Biochemist: This site offers a binder an exposed strand, with backbone groups to hydrogen-bond and a mix of greasy, polar and charged side chains around them. How do we match that chemistry? The target is a septum formation family protein from Actinomyces, possibly one domain of it.

Target sequence: MPWPLGTCLSRTTSVVGGTSVSQVDCSQADWIVFAGGTFDPATTASSASEALTDDPQIKITCTRTYAERYGLDLSTSYSINTLGPSDQEWEAGNRGFACVLGRL

Starting 80-residue minibinder: DDYIKVTYKDKDIYFSIRYDYEEEILTVKKRYKGNYIPGQEYYPIEGESKEEIKKKFKKLKKALKKKDFKKFLLLLKEIR

Computed backbone of the complex, before any changes:
């Protein structure tokens, strides 16, 4: 996992082909980390961007069920997103992901 | 059926809109060139009849057939 559970993150402007995040105080955060794991070890994806779209481990982990187990309120509008490694980090063998929830 | 769904996909744009009649939740997946993180938006929408939801989804489908994405996004905002 790239960040511990409960980490509060702010999305920053993408520079080249990716979304950057930084850890911030939760009063200013766009997202909170509620789950995470590693990509399917059998993945044949050539890049993190390709793997993020349909990875089986992400599908079972970055879910409403896990957000609810973490204790997040799902009665008002929200988003669930997945943060993975950069393509450079993927080529270096990084296979960690984090599941984040944001308020809408 | 337990839900109604509209999808659209080309090389640059992906939309998947689903409303679950039992759970009464609208799930929205949108990806466009420049969106690098796949994600889903969840909108609890209670008290809408099946007929009203079907009417709204028919309008969404019509806008997507015409590739009128500006209208599609406005209609989607009105559902939420």
């Amino acid at each position: 996992m790239p960040w511990p559970l409960g980490t509060c993150l702010s999305r920053t402007t993408s520079v080249v082909g990716g979304t950057s995040v930084s850890q911030v105080d939760c009063s200013q955060a766009d997202w909170i980390v509620f789950a995470g794991g590693t990509f399917d070890p059998a993945t044949t994806a050539s890049s993190a961007s390709e793997a993020l779209t349909d990875d089986p481990q992400i599908k079972i982990t970055c879910t409403r069920t896990y957000a609810e187990r973490y204790g997040l309120d799902l009665s008002t509008s929200y988003s669930i997103n997945t943060l993975g490694p950069s393509d450079q980090e993927w080529e270096a063998g990084n296979r960690g992901f984090a599941c984040v929830l944001g308020r809408l | 059926d337990d839900y109604i769904k509209v999808t659209y996909k080309d090389k640059d744009i992906y939309f998947s809109i689903r409303y679950d009649y039992e759970e009464e939740i609208l799930t929205v997946k949108k990806r466009y060139k420049g969106n690098y993180i796949p994600g889903q938006e969840y909108y609890p929408i209670e008290g809408e009849s099946k007929e009203e939801i079907k009417k709204k989804f028919k309008k969404l489908k019509k806008a997507l057939k015409k590739k009128d994405f500006k209208k599609f996004l406005l209609l989607l905002k009105e559902i939420r």

Structural biologist: The structures and binding effects are all model predictions, so experiments might disagree. The binder's fourth strand pairs with the backbone of target Tyr78, Ile80 and Thr82. Each candidate mutates the reference, meaning the best binder so far.

Biochemist: What does Arg31→Leu + Ile37→Lys do?

Structural biologist: Arg31, on the binder's third strand, grazes target Thr53; Ile37, on the fourth, rests against target Thr19, Asn81 and Leu83. The pair is predicted to weaken binding greatly. No reliable pose emerges, so contacts cannot explain why.

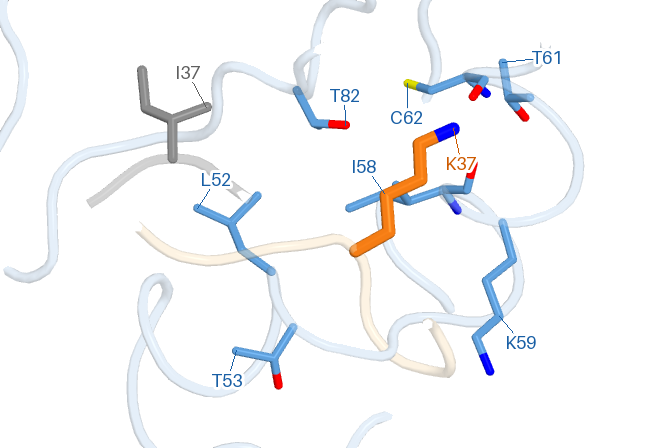
Ile37→Lys overlaid on the earlier pose near target Leu52, Thr53 and Thr82, with the old side chain gray, the new orange and target residues blue. Dashes in these pictures mark polar contacts in a single prediction; the discussion ignores those that don't recur across predictions.

Biochemist: And Pro38→Tyr + Gln40→Leu?

Structural biologist: Both lie in the pairing strand, bonding through backbone to target Thr82 and Ile80 respectively, and the proline touches target Leu52. This candidate is predicted to weaken binding. Its placement is uncertain, leaving the cause open.

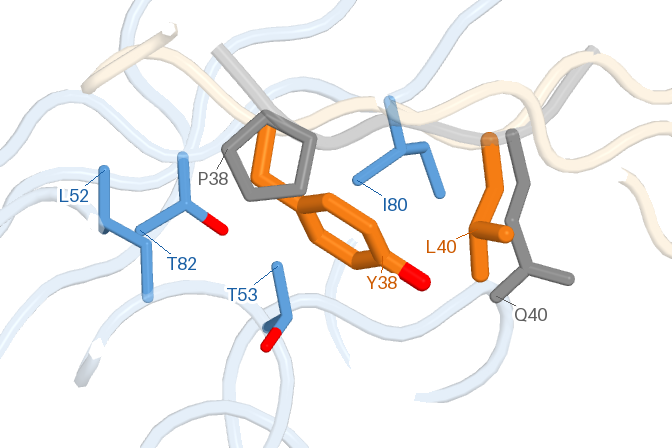
Pro38→Tyr + Gln40→Leu with target Leu52, Thr53, Ile80 and Thr82.

Biochemist: What about Tyr21→Phe + Arg31→Leu + Pro38→Phe?

Structural biologist: Loop residue Tyr21 has no lasting contact, Arg31 skims target Thr53, and Pro38 meets target Leu52 and Thr82. Together the mutations are predicted to strengthen binding, and all enter the reference. Leu31 and Phe38 both cover target Leu52 and Thr53, with the leucine also reaching Ser49, while Phe21 stays unengaged. Binder Tyr36 gains a backbone bond to target Gly84. Burying a shared nonpolar patch probably helps, though no mutation is isolated.

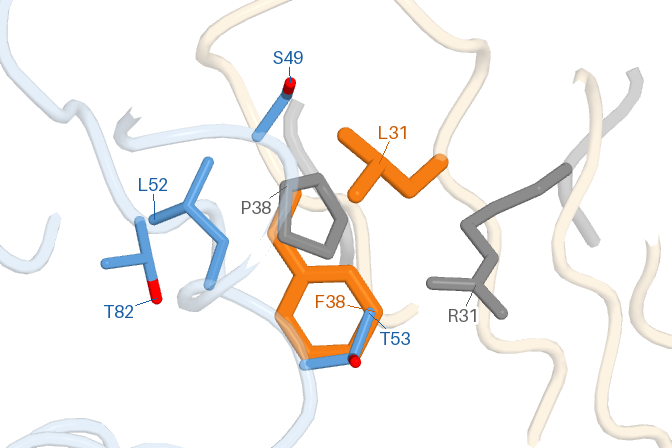
Pro38→Phe + Arg31→Leu with target Ser49, Leu52, Thr53 and Thr82.

Biochemist: How does Lys9→Arg + Gly39→Thr fare?

Structural biologist: Lys9, on the first strand, only brushes target Thr53, as Gly39 does target Ile80 and Asn81. Binding is predicted to strengthen, making this the reference. Arg9 hydrogen-bonds to target Thr53 and forms a salt bridge with Asp54; Thr39 lies against target Asn81 and hydrogen-bonds to it. Both plausibly supply polar partners, and threonine also suits a strand better than glycine.

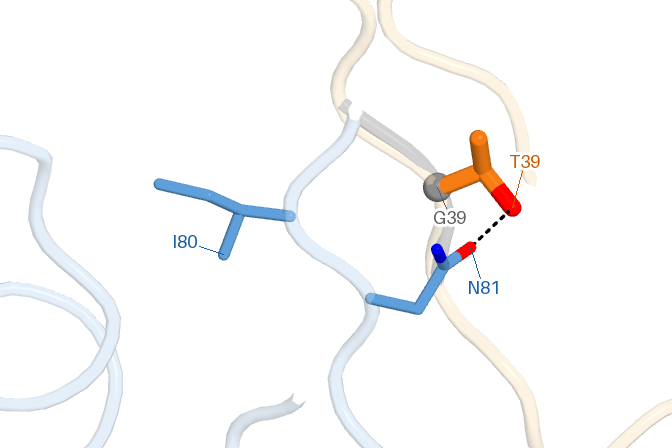
Gly39→Thr beside target Ile80 and Asn81.

Biochemist: What happens with Ile25→Met + Tyr42→Asp?

Structural biologist: Ile25 hardly reaches target Arg64, whereas Tyr42, in the pairing strand, nestles against target Arg64, Tyr78 and Ile80. The mutations are predicted to weaken binding sharply. Met25 finds no steady partner, and Asp42 only grazes target Tyr78, without the backbone bond. Losing the ring's broad surface is the likely cost.

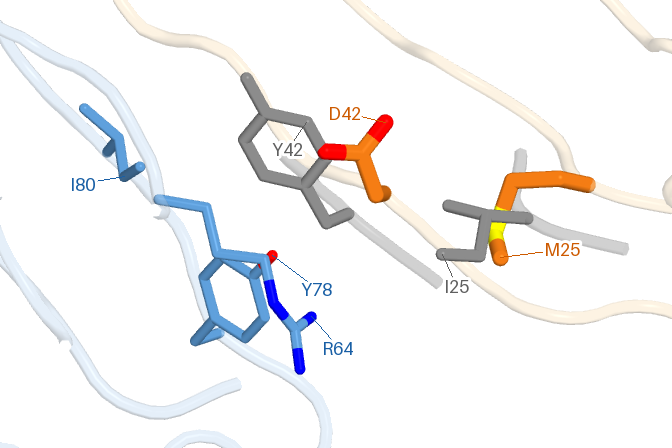
Tyr42→Asp + Ile25→Met with target Arg64, Tyr78 and Ile80.

Biochemist: And Lys33→Glu + Phe38→Val?

Structural biologist: Lys33 sits in a loop without a regular partner; Phe38 covers target Leu52 and Thr53. This pair is predicted to weaken binding. Val38 keeps the leucine contact but loses the threonine, and binder Thr39 loses its hydrogen bond. Valine may be too short, although the charge reversal could also matter.

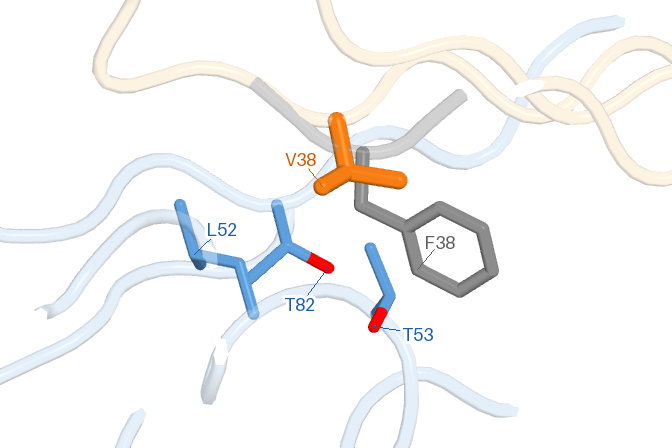
Phe38→Val beside target Leu52, Thr53 and Thr82.

Biochemist: What comes of Tyr36→Asn + Glu41→Asn?

Structural biologist: Loop residue Tyr36 bonds through backbone to target Gly84 and lies along Pro85, Ser86 and Asp87; Glu41 touches target Leu104. The candidate is predicted to strengthen binding and becomes the reference. Asn36 keeps the backbone pairing and adds a side-chain hydrogen bond to the backbone of target Gly84, while Asn41 still meets Leu104. The small amide may fasten this end of the strand, but the mutations share the credit.

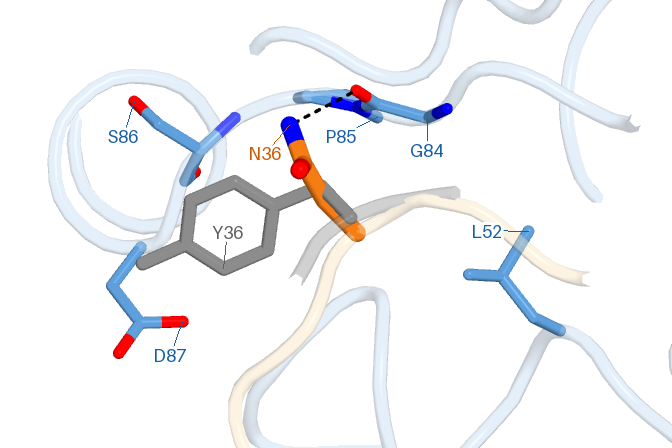
Tyr36→Asn with target Gly84, Pro85, Ser86 and Asp87.

Biochemist: How about Lys33→Tyr + Pro44→Lys?

Structural biologist: Lys33 now skims target Ser49, and Pro44, far along the pairing strand, rests on target Thr76 and Ser77. Binding is predicted to weaken. Tyr33 settles against Ser49 and the Lys44 backbone bonds to Ser77, but binder Arg9 loses its bond to target Thr53, and binder Tyr42 leaves target Arg64. Those distant losses may outweigh the local gains.

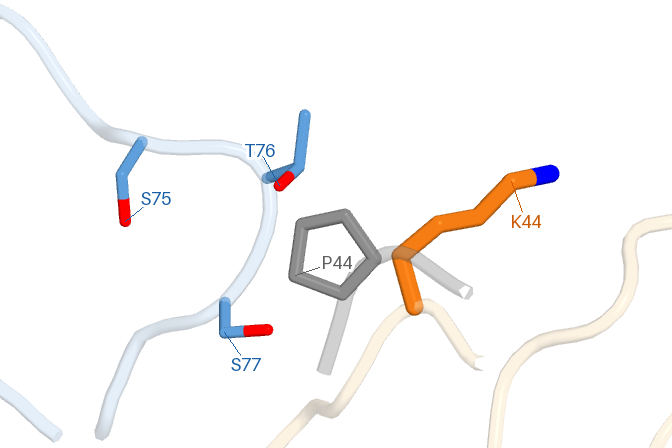
Pro44→Lys beside target Ser75, Thr76 and Ser77.

Biochemist: What does Asn35→Gln + Ile37→Lys give?

Structural biologist: The backbone of Asn35 bonds to target Ser49; Ile37 contacts target Thr19, Trp31, Asn81 and Leu83. Predicted binding is about unchanged, so the reference stays. Gln35 adds a bond to the backbone of target Gly17. Lys37 keeps isoleucine's partners, presumably through its hydrocarbon stem, but approaches the like-charged target Arg11. Gains and costs may cancel.

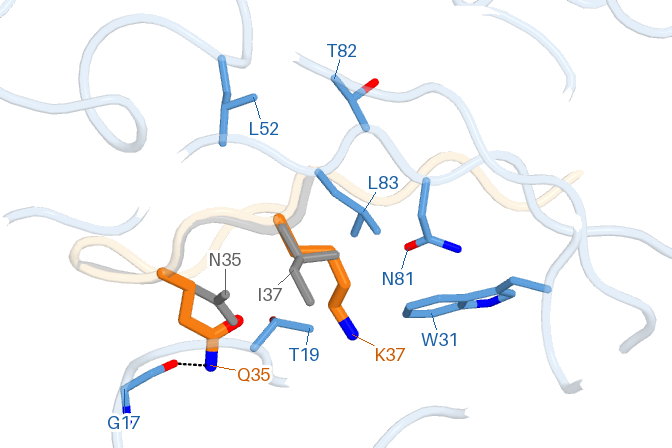
Ile37→Lys + Asn35→Gln with target Gly17, Thr19, Trp31 and Leu83.

Biochemist: And Asn35→Gln + Ile37→Lys + Pro44→Lys?

Structural biologist: Asn35 and Ile37 start with those same partners, and Pro44 with target Thr76 and Ser77. Again binding is predicted to hold roughly level, and nothing is kept. Lys37 retains the packing, while Lys44 trades proline's packing for a backbone bond to target Ser77. Lysine at 37 thus seems tolerable here, unlike in the first candidate, suggesting that the surrounding interface matters.

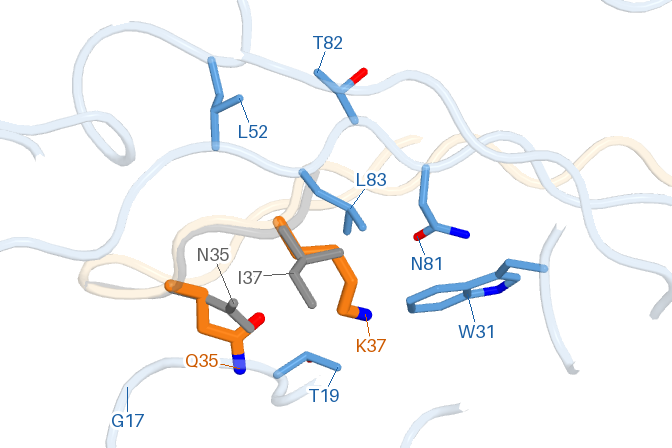
Ile37→Lys + Asn35→Gln near target Gly17, Trp31, Asn81 and Leu83.

Biochemist: What about Asn36→Gly + Pro44→Lys?

Structural biologist: Asn36 engages target Gly84, Pro85 and Ser86, and Pro44 leans on target Thr76 and Ser77. These mutations are predicted to weaken binding. Gly36 preserves only the backbone bond, and Lys44 makes glancing contact. Removing the amide and loosening the loop probably contribute.

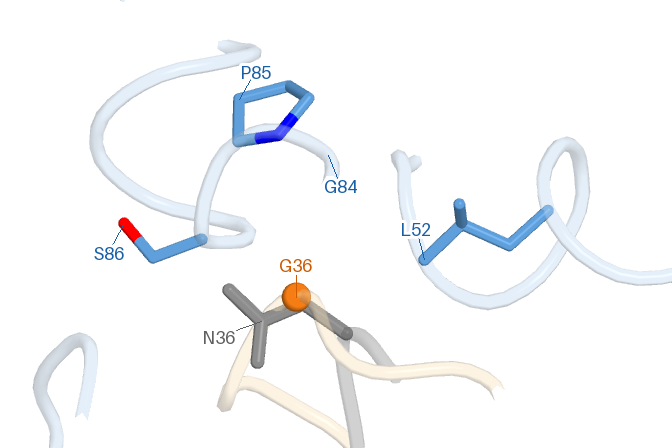
Asn36→Gly beside target Gly84, Pro85 and Ser86.

Biochemist: How does Phe38→Tyr + Gln40→Phe + Tyr42→Ile turn out?

Structural biologist: These positions pair with target Thr82, Ile80 and Tyr78, and the rings cover the patches around target Leu52 and Arg64. The combination is predicted to weaken binding severely. Without a dependable pose, the blame cannot be divided.

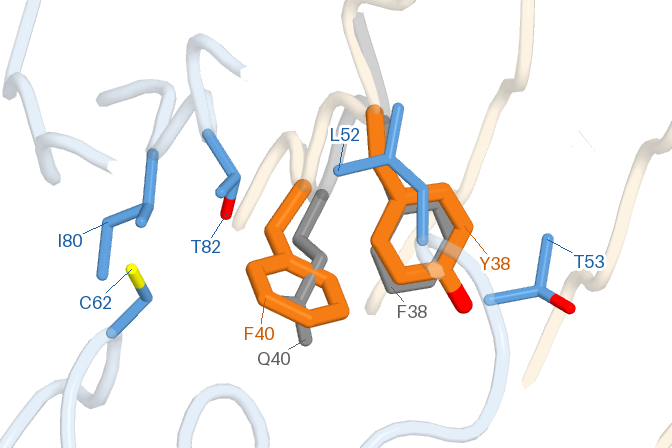
Phe38→Tyr + Gln40→Phe with target Leu52, Thr53, Ile80 and Thr82.

Biochemist: And Ile37→Val + Phe38→Val?

Structural biologist: Ile37 touches target Thr19, Trp31, Asn81 and Leu83, while Phe38 spans target Leu52 and Thr53. Shortening both is predicted to weaken binding. Val37 loses target Trp31 and Asn81, and Val38 again misses Thr53. Valine favors strands but apparently lacks the reach needed here.

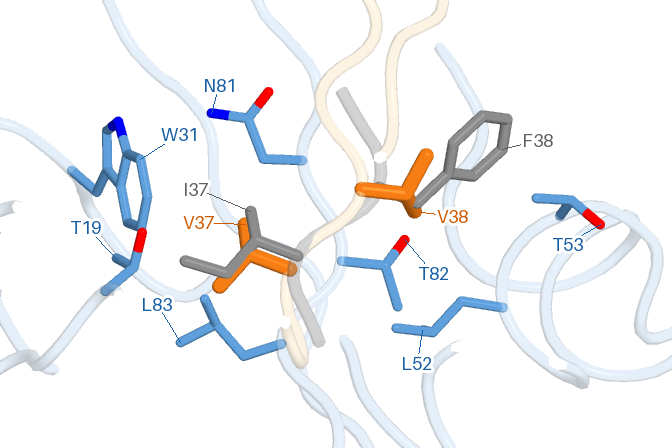
Ile37→Val + Phe38→Val with target Thr19, Trp31, Leu52 and Thr53.

Biochemist: What follows from Leu31→Phe + Phe38→Ile?

Structural biologist: Both original residues contact target Leu52 and Thr53, and Leu31 also meets target Ser49. The candidate is predicted to weaken binding. Phe31 keeps those partners, but target Thr53 loses its packing with binder positions 38 and 14 and its hydrogen bond to binder Arg9. A ring at 31 seemingly cannot replace one at 38.

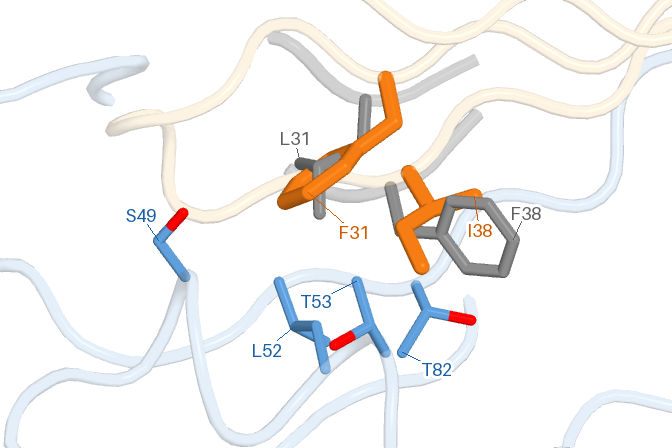
Phe38→Ile + Leu31→Phe with target Ser49, Leu52 and Thr53.

Biochemist: What about Asn35→Thr + Pro44→Arg?

Structural biologist: Asn35 bonds through backbone to target Ser49, and Pro44 sits against target Thr76 and Ser77. Little change in binding is predicted, and the reference stands. Thr35 preserves the bond. Arg44 hydrogen-bonds with target Ser75 and Ser77 but brings positive charge near target Arg64, which may offset the benefit.

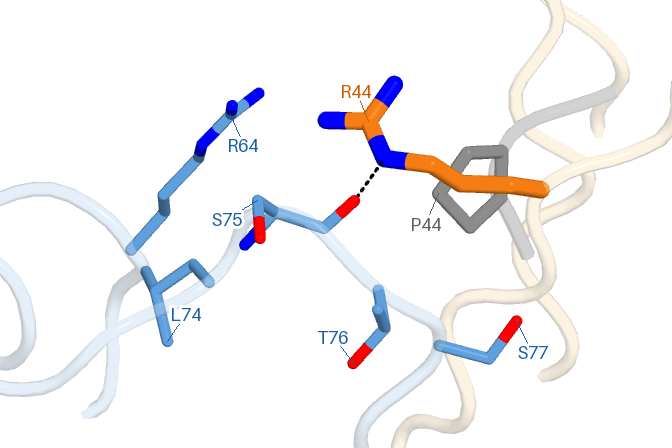
Pro44→Arg with target Arg64, Ser75, Thr76 and Ser77.

Biochemist: And Glu23→Asp + Tyr42→Lys?

Structural biologist: Glu23, in a loop, forms a salt bridge with target Arg64, which Tyr42 touches along with target Tyr78 and Ile80. Binding is predicted to weaken greatly. The shorter Asp23 loses the bridge, and Lys42 holds only Tyr78. Stripping the arginine of both its counter-charge and its neighboring ring is a plausible cause.

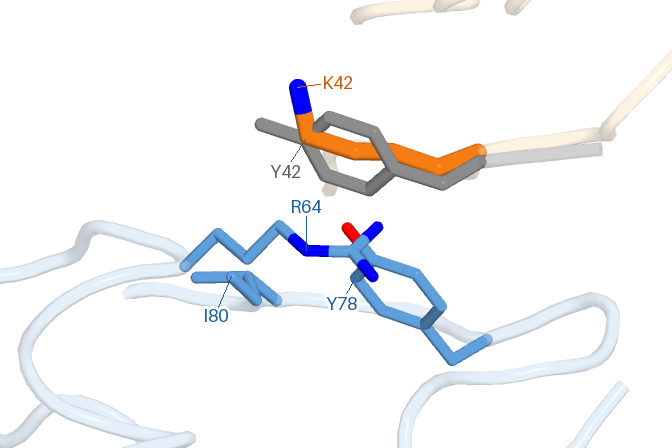
Tyr42→Lys beside target Arg64, Tyr78 and Ile80.

Biochemist: What does Tyr14→Gln + Ile37→Trp + Phe38→Asn do?

Structural biologist: Tyr14, on the second strand, joins Phe38 against target Thr53; Ile37 occupies the patch around target Leu83. This set is predicted to weaken binding by a wide margin. Gln14 hydrogen-bonds to target Thr53, Asn38 to target Leu52 and Thr82, and Trp37 loses target Asn81. The new bonds probably cannot repay the lost packing, since polar groups must shed water to form them.

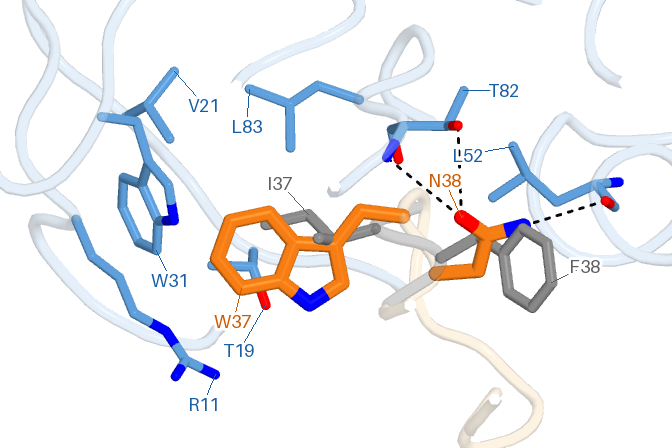
Ile37→Trp + Phe38→Asn with target Trp31, Leu52, Thr82 and Leu83.

Biochemist: How about Leu31→Tyr + Tyr42→Leu + Pro44→Thr?

Structural biologist: Leu31 contacts target Ser49, Leu52 and Thr53; Tyr42, target Arg64, Tyr78 and Ile80; and Pro44, target Thr76 and Ser77. Replacing them is predicted to weaken binding drastically. No trustworthy pose is available to show why.

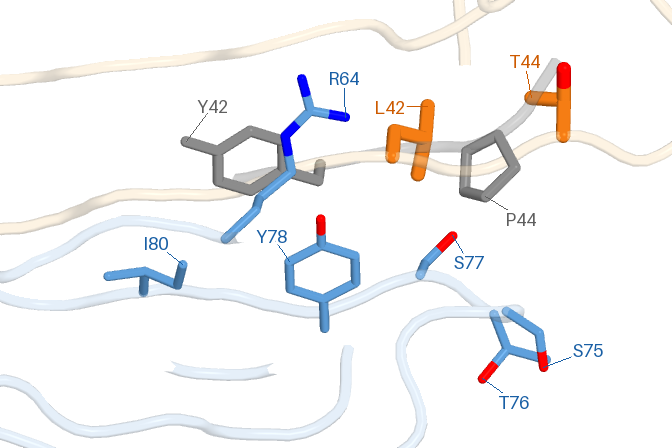
Tyr42→Leu + Pro44→Thr overlaid on the earlier pose near target Arg64, Thr76 and Tyr78.

Biochemist: And Glu23→Gln + Tyr42→Glu?

Structural biologist: Both original residues engage target Arg64, one by charge and the other by packing. The pair is predicted to weaken binding. Gln23 scarcely reaches the arginine, while Glu42 takes over the salt bridge and bonds to target Tyr78 but loses Ile80. Relocating the charge apparently does not make up for the ring.

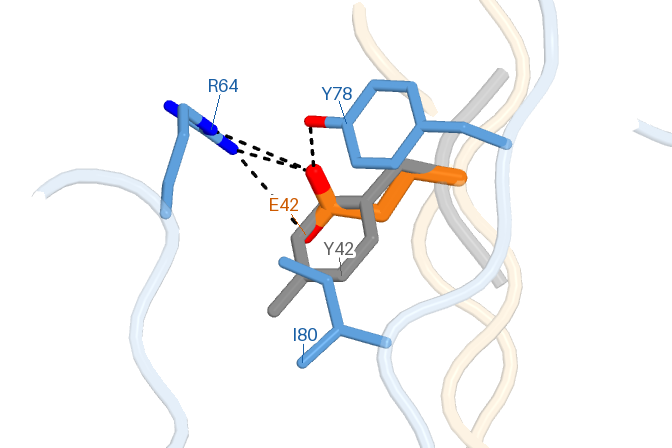
Tyr42→Glu beside target Arg64, Tyr78 and Ile80.

Biochemist: Which design comes out best overall?

Structural biologist: The one carrying Lys9→Arg + Tyr21→Phe + Arg31→Leu + Tyr36→Asn + Pro38→Phe + Gly39→Thr + Glu41→Asn. Together these are predicted to strengthen binding greatly over the start, with a confidently modelled interface.

Final sequence: DDYIKVTYRDKDIYFSIRYDFEEEILTVKKLYKGNNIFTQNYYPIEGESKEEIKKKFKKLKKALKKKDFKKFLLLLKEIR

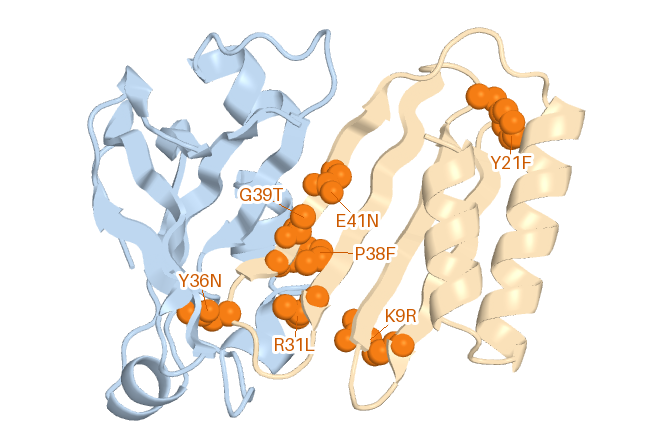
The final complex, with the target pale blue, the binder pale orange and side chains that differ from the start as orange spheres.

Biochemist: So what does this target want from a binder?

Structural biologist: The predictions favor backbone pairing from binder positions 36, 38, 40 and 42 to target Gly84, Thr82, Ile80 and Tyr78, reinforced by aromatic rings. Binder Phe38, alongside Leu31, covers target Leu52 and Thr53, and binder Tyr42 spans target Arg64, Tyr78 and Ile80. Position 37 appears to need hydrocarbon reach, as isoleucine provides.

Around that core, they favor matched polar groups on the binder: Arg9 for target Asp54, Glu23 for target Arg64, Asn36 for target Gly84 and Thr39 for target Asn81. Binder position 35, which bonds through its backbone, looks more permissive.

They disfavor smaller or polar residues at 38, glycine at 36 and every tested replacement of Tyr42, even where new hydrogen bonds appear. Because the mutations come in groups, these preferences for individual positions remain inferences.